The target is an FAD/NAD(P)-binding protein from Pseudomonas.

Target sequence: MSQTHTGQATPATRDAPILIVGGGLSGALLAAQLLHLPGQRRILVIEPRSELGRGEAYSAVELGHTLNGNAARMSVDPDNADDLTQWLARHIAEGGWPESDRQHVPVSELFPPRGLFGVYVQQRLAEAQVQGRAQGSSLSHVQGEAVDLETGPDGVLLTLADGRQLPGAVAVLATGMFPAARTPQTRSLS

Starting binder: MLNIVIPFPPEQEDLGKEIFEQIKKPYYPSEFDGEDAEVSLFVNGKLIDQRYFKFIDGKLVEIEKQ

Predicted structure:
């Protein structure tokens, strides 16, 4: 037995991350919002899938997305309702969707494929990461399944299915789109 | 239904409340319209606030508990 756990708790609350549990659309959008804020933030998104931001987009499309989800109604930018329309126009001009003109409508009225909306979300998250890094913030994807959360006077401690423990300043449990059996339990310390 | 829980210690209350405000800012896809959302804030494991929303035209709009 050569392995020893020297689990020294770090007292540096300045470096304690925001833990976003769930990397679907809701978690990705929250991460992007936080990265755009002035200030320095370390953000960890805990998500068992290999990519962030795509799971909810596929689910939303299956629930009738194509009937109500044209470009004008699908912006993820809180400051620009036309953001997806503008993104699509650029993407089409770059050859990214050669069949778009078969819908015979203006760009704002196009119904993009599910995968393309996922690309849009991922690109907006990547841009938020660039802007956040310029301000001293960071985002990391921790690929894993969260199974337990302890809350206490100094912060939170998230436990993953593989036994990793992640301390944080605050947790955000945004896993409402996952089966309930995978939502970590919240514990009181008092 | 979208269920969001934000647990934090008392010294992180400003950050927890900031996160709550940022959840409300994005536009969400129109397929969420008509769905409910609930956001719960916990301090030291105790519920201190719980707010209820409906997705209307891509935005979270606060409603009374049903």
């Amino acid at each position: 037995m050569s392995q020893t756990h020297t689990g020294q708790a770090t007292p540096a609350t300045r470096d304690a991350p925001i833990l976003i549990v769930g990397g679907g659309l809701s978690g990705a959008l929250l991460a992007a919002q936080l990265l755009h804020l002035p200030g320095q933030r370390r953000i960890l998104v805990i998500e068992p899938r290999s990519e962030l931001g795509r799971g909810e987009a596929y689910s939303a499309v299956e629930l009738g997305h194509t009937l109500n989800g044209n470009a004008a109604r699908m912006s993820v930018d809180p400051d620009n309702a036309d953001d997806l329309t503008q993104w699509l126009a650029r993407h089409i001009a770059e050859g990214g969707w050669p069949e778009s003109d078969r819908q015979h409508v203006p760009v704002s009225e196009l119904f993009p494929p599910r995968g393309l909306f996922g690309v849009y979300v991922q690109q907006r998250l990547a841009e938020a990461q660039v802007q956040g890094r310029a301000q001293g913030s960071s985002l990391s994807h921790v690929q894993g399944e969260a199974v337990d959360l302890e809350t206490g006077p100094d912060g939170v401690l998230l436990t993953l299915a593989d036994g990793r423990q992640l301390p944080g300043a605050v947790a955000v449990l945004a896993t409402g789109m996952f089966p309930a059996a995978r939502t970590p339990q919240t514990r009181s310390l008092s | 239904m979208l269920n969001i829980v934000i647990p934090f210690p008392p010294e992180q209350e400003d950050l927890g409340k900031e996160i709550f405000e940022q959840i409300k800012k994005p536009y969400y896809p129109s397929e969420f319209d008509g769905e409910d959302a609930e956001v719960s804030l916990f301090v030291n494991g105790k519920l201190i606030d719980q707010r209820y929303f409906k997705f209307i035209d891509g935005k979270l709009v606060e409603i009374e508990k049903q």

Every structure and binding change here is a computed prediction, not a measurement.

Problem, round 1: The binder's Met1 grazes target Gly176, while its strand residue Val5 packs on target Leu173 and shares a backbone hydrogen bond with it. Do M1Q and V5S together help, hurt or change nothing?

Solution: They help predicted binding, and this becomes the running best. Ser5 keeps both interactions, Gln1 brushes target Thr175 through Met177, and binder Ile4 settles against target Ala174. These small shifts neither explain the gain clearly nor single out one substitution.

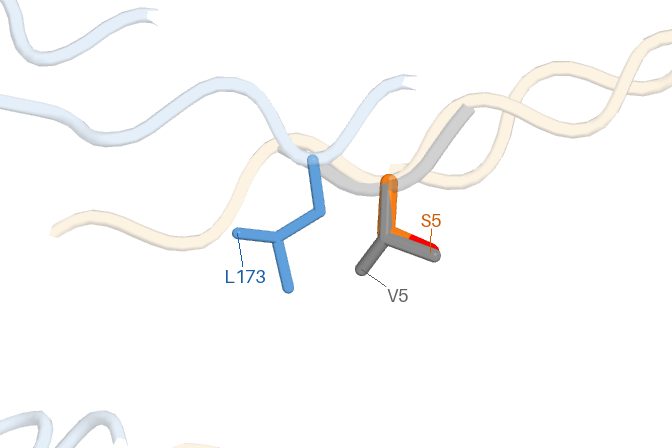
V5S beside target Leu173, with the old side chain gray, the new one orange and target residues blue. In every panel, a dashed line is a polar contact in that particular model; the text counts only contacts that most of the models share.

Problem, round 2: Binder Glu11 sits in a loop near the target's Asp154, another negative charge. What does E11D do to binding?

Solution: Nothing notable is predicted, so the running best stands. The shorter Asp11 avoids Asp154 and just reaches target Arg14, which suggests that the repulsion costs little.

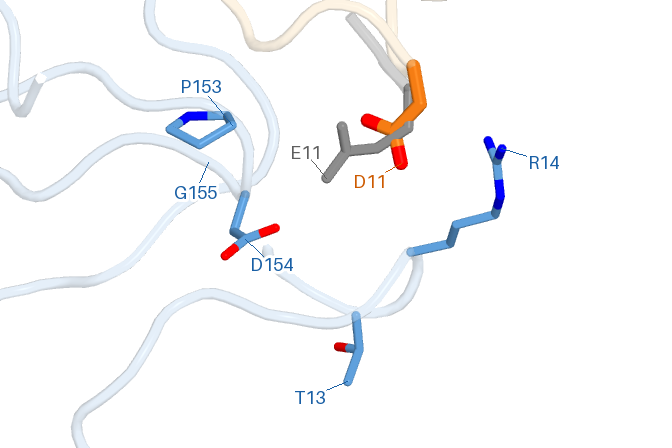
E11D with target Arg14, Pro153 and Asp154.

Problem, round 3: In the binder's loops, Pro9 rests on target Pro153, Asp154 and Gly155, and Ser30 on target Arg73. Which way, if any, do P9D and S30V move binding?

Solution: Sharply downward in the prediction, and both are dropped. Asp9 holds only Gly155, while Val30 keeps Arg73 and adds target Met74. Swapping a rigid ring for an acid near Asp154 may loosen the loop, though valine could share the blame.

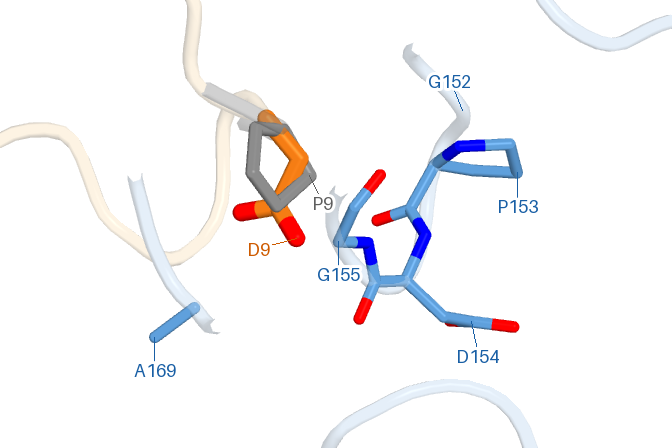
P9D with target Pro153, Asp154 and Gly155.

Problem, round 4: Binder Tyr27 lies on target Ser75, Asp77, Pro78 and Ala81, and binder Ser30 on target Arg73. If only improved binding is worth the budget, does Y27K with S30E qualify?

Solution: It qualifies; predicted binding rises, giving a new running best. Lys27 hydrogen bonds to the Ser75 backbone and lies along target Val76 through Pro78. Glu30 forms a salt bridge and a backbone hydrogen bond with Arg73. The pair plausibly seats the binder's loop better against this polar stretch.

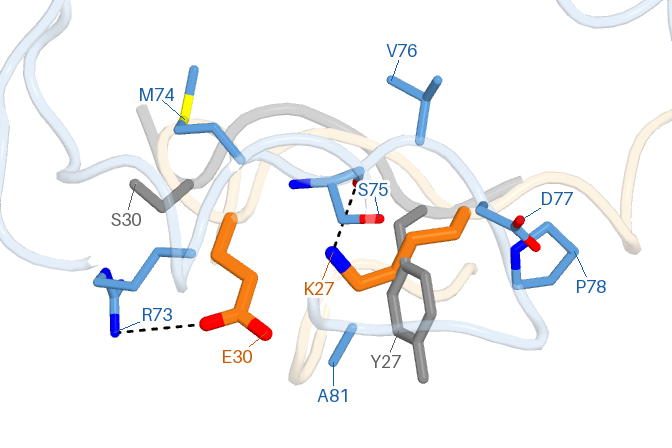
Y27K and S30E along the target loop from Arg73 to Ala81.

Problem, round 5: The binder's Ile6 barely meets the target strand from Val170 to Val172, and its Gly45 grazes target Thr151. Are I6V and G45S helpful, harmful or neutral?

Solution: Neutral, by prediction, and neither is kept. Val6 is just as loosely engaged, and Ser45 hydrogen bonds to the backbone of target Ser188. Both positions seem peripheral.

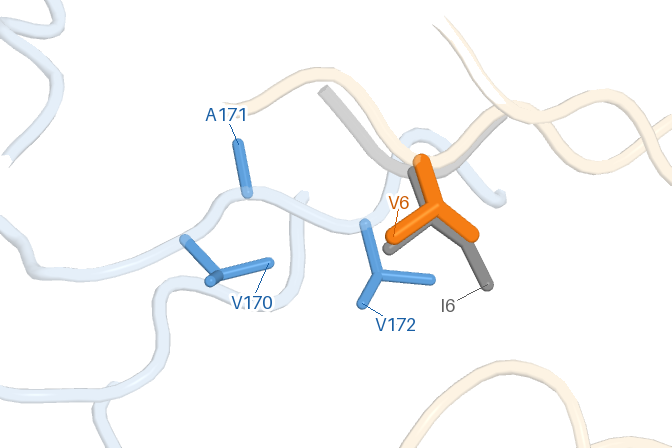
I6V beside target Val170, Ala171 and Val172.

Problem, round 6: Binder Lys27 bonds to the target's Ser75 backbone, and binder Glu30 pairs with target Arg73. What do K27L and E30R do to binding?

Solution: Predicted binding holds steady, leaving the running best unchanged. Leu27 covers target Ser75 through Pro78 and makes a backbone hydrogen bond with Val76. Arg30 still packs on Arg73 despite their like charges. The salt bridge thus looks dispensable, perhaps because long side chains pack well here regardless of charge, or because one change offsets the other.

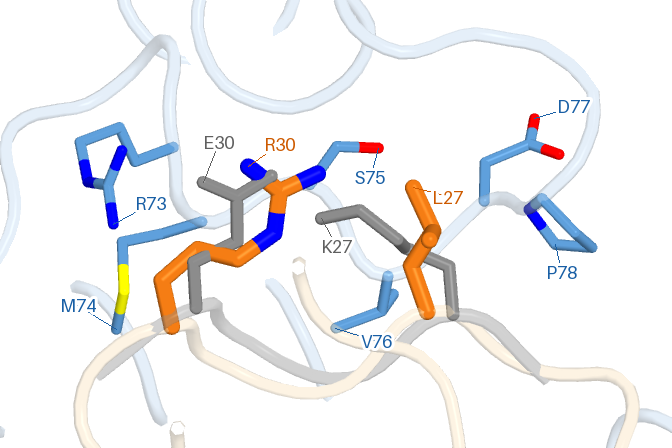
K27L and E30R along target Arg73 through Pro78.

Problem, round 7: Leu2, on the binder's first strand, only brushes target Ser26. Does L2M shift binding in either direction?

Solution: The prediction stays put, and leucine remains. Met2 makes the same faint contact, as expected for a similar hydrophobic residue.

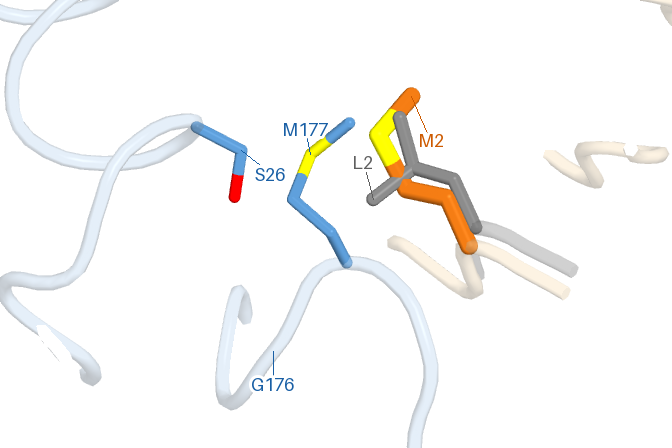
L2M near target Ser26, Gly176 and Met177.

Problem, round 8: Gln22, in the binder's helix, hydrogen bonds to target Gln33 and leans on target Leu34 and Leu37. Binder Lys27 engages target Ser75 through Pro78. Does Q22I with K27S earn a place among the improvements?

Solution: It doesn't; predicted binding falls steeply. Ile22 keeps the leucines but has no polar group for Gln33, and little Ser27 reaches only Val76. Either loss could be responsible.

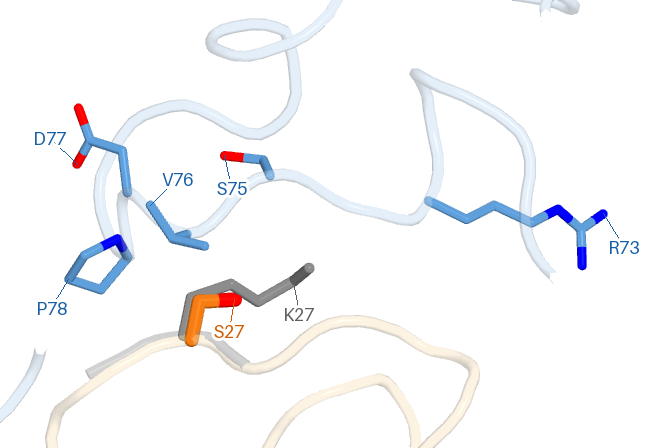
K27S with target Ser75, Val76, Asp77 and Pro78.

Problem, round 9: Binder Glu11 neighbors target Asp154, and the binder's helical Ile19 nestles among target Ile18, Leu30, Val170 and Val172. How do E11D and I19L rate?

Solution: They are predicted to be neutral and are set aside. Asp11 now touches Asp154, still charge against like charge, and Leu19 trades target Leu30 for Leu34. This greasy patch apparently accepts either shape.

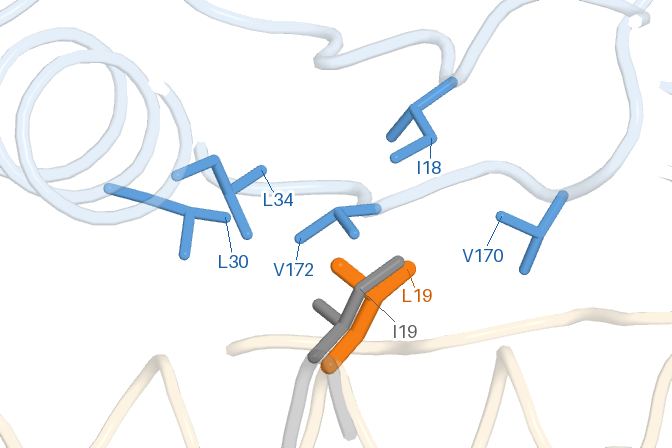
I19L among target Ile18, Leu30, Leu34, Val170 and Val172.

Problem, round 10: The binder's helix presses Leu15 onto target Ile18 and Val170, while its loop residue Asn44 skims target Thr151, Gly152 and Ser188. What do L15E and N44W do to binding?

Solution: They weaken predicted binding and are discarded. Glu15 loses Ile18, and binder Glu18 loses its salt bridge to target Arg41. Trp44 adds packing on target Thr151 through Pro153. A charge on a hydrophobic patch is the likelier culprit, though it is not tested alone.

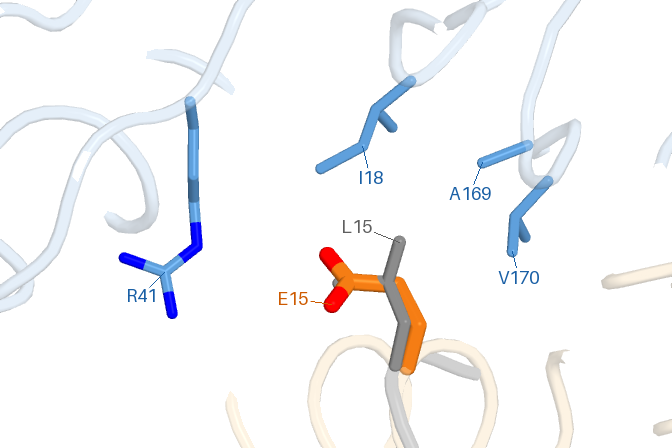
L15E with target Ile18, Arg41 and Val170.

Problem, round 11: Binder Ile4 lightly touches the target from Val172 to Ala174, and binder Lys27 runs along target Ser75 through Pro78. Where do I4K and K27G send binding?

Solution: Far downward in the prediction, so neither stays. Lys4 finds no stable partner, and Gly27 makes only a backbone hydrogen bond to Val76. The binder shifts, pulling its Ser5 off target Leu173 and its Pro7 off target Leu149. A charge in the strand, a floppier loop or both may unseat it.

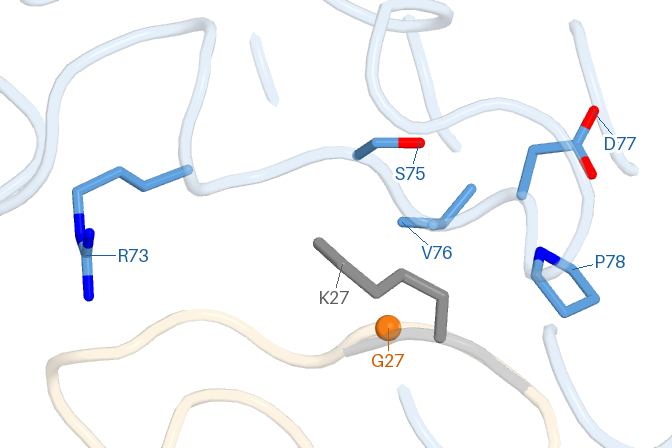
K27G with target Ser75, Val76, Asp77 and Pro78.

Problem, round 12: Binder Glu31 hydrogen bonds to target Tyr58 and the Asn68 backbone, packs on target Met74 and forms a salt bridge with target Arg114. On a budget reserved for gains, does E31L qualify?

Solution: It doesn't; predicted binding drops heavily. Leu31 turns to target Leu29 and Phe117, and binder Lys27 loses its bond to target Ser75. Hydrophobic packing apparently cannot replace a carboxylate that ties several polar groups together.

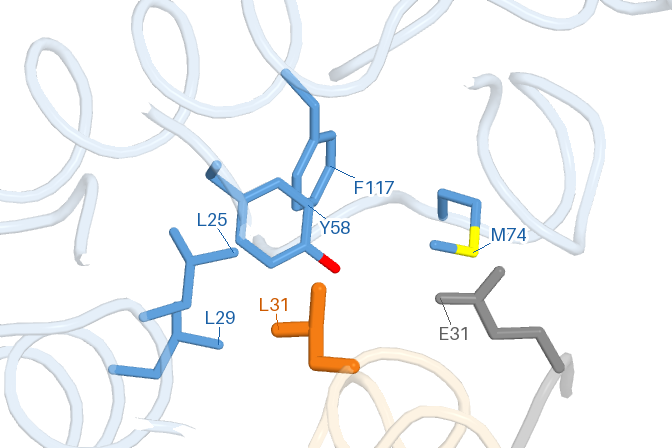
E31L with target Leu29, Tyr58, Met74 and Phe117, the old binder overlaid on the new pose.

Problem, round 13: Binder Leu15 covers target Ile18 and Val170. Does L15M help, hurt or make no difference?

Solution: No real difference is predicted, and leucine stays. Met15 keeps both partners, consistent with a site that favors hydrophobic character over one exact shape.

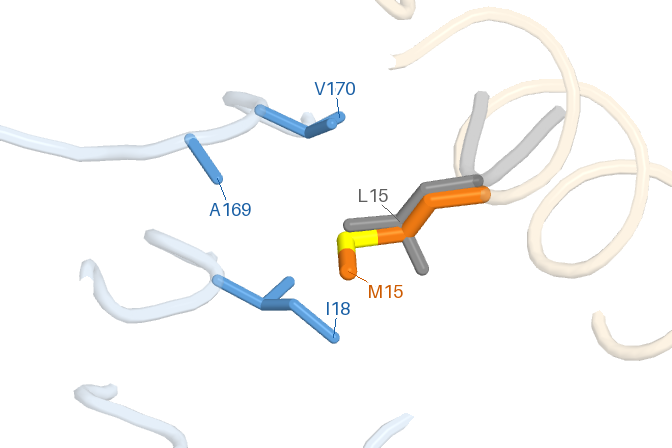
L15M against target Ile18 and Val170.

Problem, round 14: Pro26, just past the binder's helix, rests on target Leu29. What does P26L do to binding?

Solution: It strengthens predicted binding and joins the running best. Leu26 spans Leu29, Leu30 and Gln33 on the target helix, while binder Tyr28 gains packing on target Leu25 and a hydrogen bond to target Ser26. Leucine probably fills space that proline cannot reach, and may let the loop settle closer.

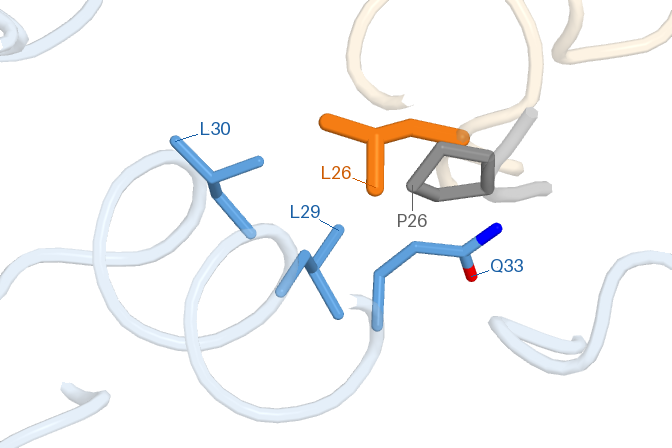
P26L against target Leu29, Leu30 and Gln33.

Problem, round 15: The binder's loop residue Gly45 scarcely touches target Thr151. In what direction, if any, does G45N move binding?

Solution: Predicted binding stays level, so glycine remains. Asn45 hydrogen bonds to Thr151 and meets target Gln185. As with serine here, a bond at the rim may merely replace one with water.

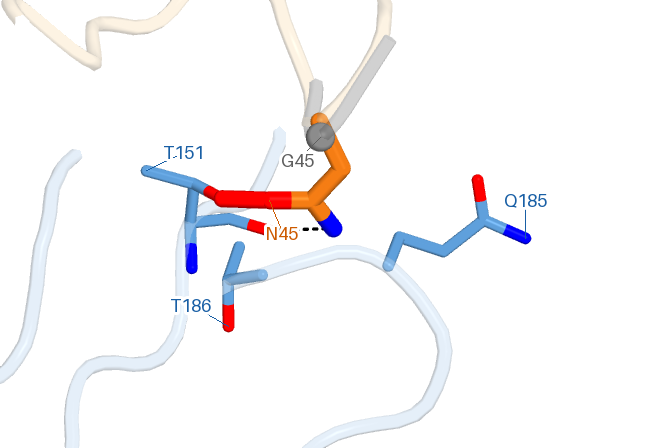
G45N near target Thr151, Gln185 and Thr186.

Problem, round 16: Binder Asp33 makes only glancing contact with target Arg73. If only improvements count, does D33S make the cut?

Solution: It doesn't; predicted binding is flat. Ser33 has no lasting target contact, suggesting that the aspartate adds little while binder Glu30 already engages Arg73.

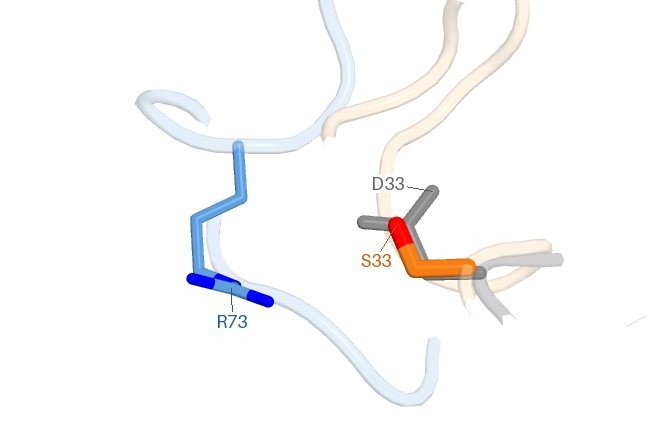
D33S near target Arg73.

Problem, round 17: Binder Ile19 packs on target Ile18, Leu30, Val170 and Val172, and binder Phe32 on target Leu25, Tyr58 and Met177. Are I19V and F32A helpful, harmful or neutral?

Solution: Neutral in the prediction, and neither is adopted. Val19 only skims its patch, while Ala32 and binder Tyr28 pick up target Phe178. The contacts do not readily explain why so much lost packing is tolerated.

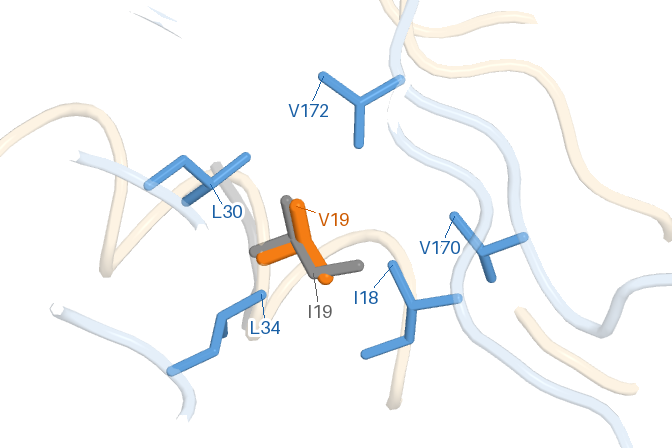
I19V among target Ile18, Leu30, Leu34, Val170 and Val172.

The best design overall comes from round 14 and carries M1Q, V5S, P26L, Y27K and S30E. It is predicted to bind far better than the start, with a confidently modelled interface.

Final binder: QLNISIPFPPEQEDLGKEIFEQIKKLKYPEEFDGEDAEVSLFVNGKLIDQRYFKFIDGKLVEIEKQ

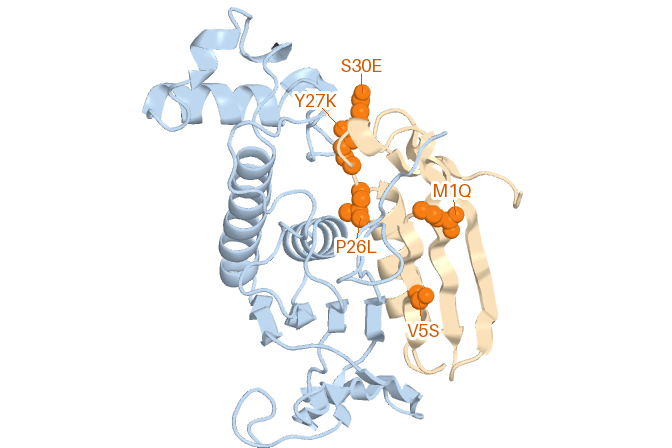
The final complex, with the target pale blue, the binder pale orange and the changed side chains as orange spheres.

The predictions favor a binder that pairs its strand with the target's, through backbone bonds from Ser5 and Pro7 to target Leu173 and Ala171. Its helix should offer hydrophobic side chains at 15 and 19 to the patch around target Ile18 and Val170, with some freedom of shape.

In the binder's following loop, the clearest single-residue preferences are leucine over proline at 26, against the target helix, and glutamate at 31, facing target Tyr58, Asn68 and Arg114. Position 27 seems to want enough side chain to lie along target Val76 through Pro78, as lysine and leucine do. Glutamate at 30 suits target Arg73, though its charge appears optional.

The predictions argue most directly against leucine at binder position 31. Paired substitutions also counsel against serine or glycine at 27, charges at 4 and 15, and giving up Pro9 or Gln22. Extra hydrogen bonds at the rim bring no predicted gain.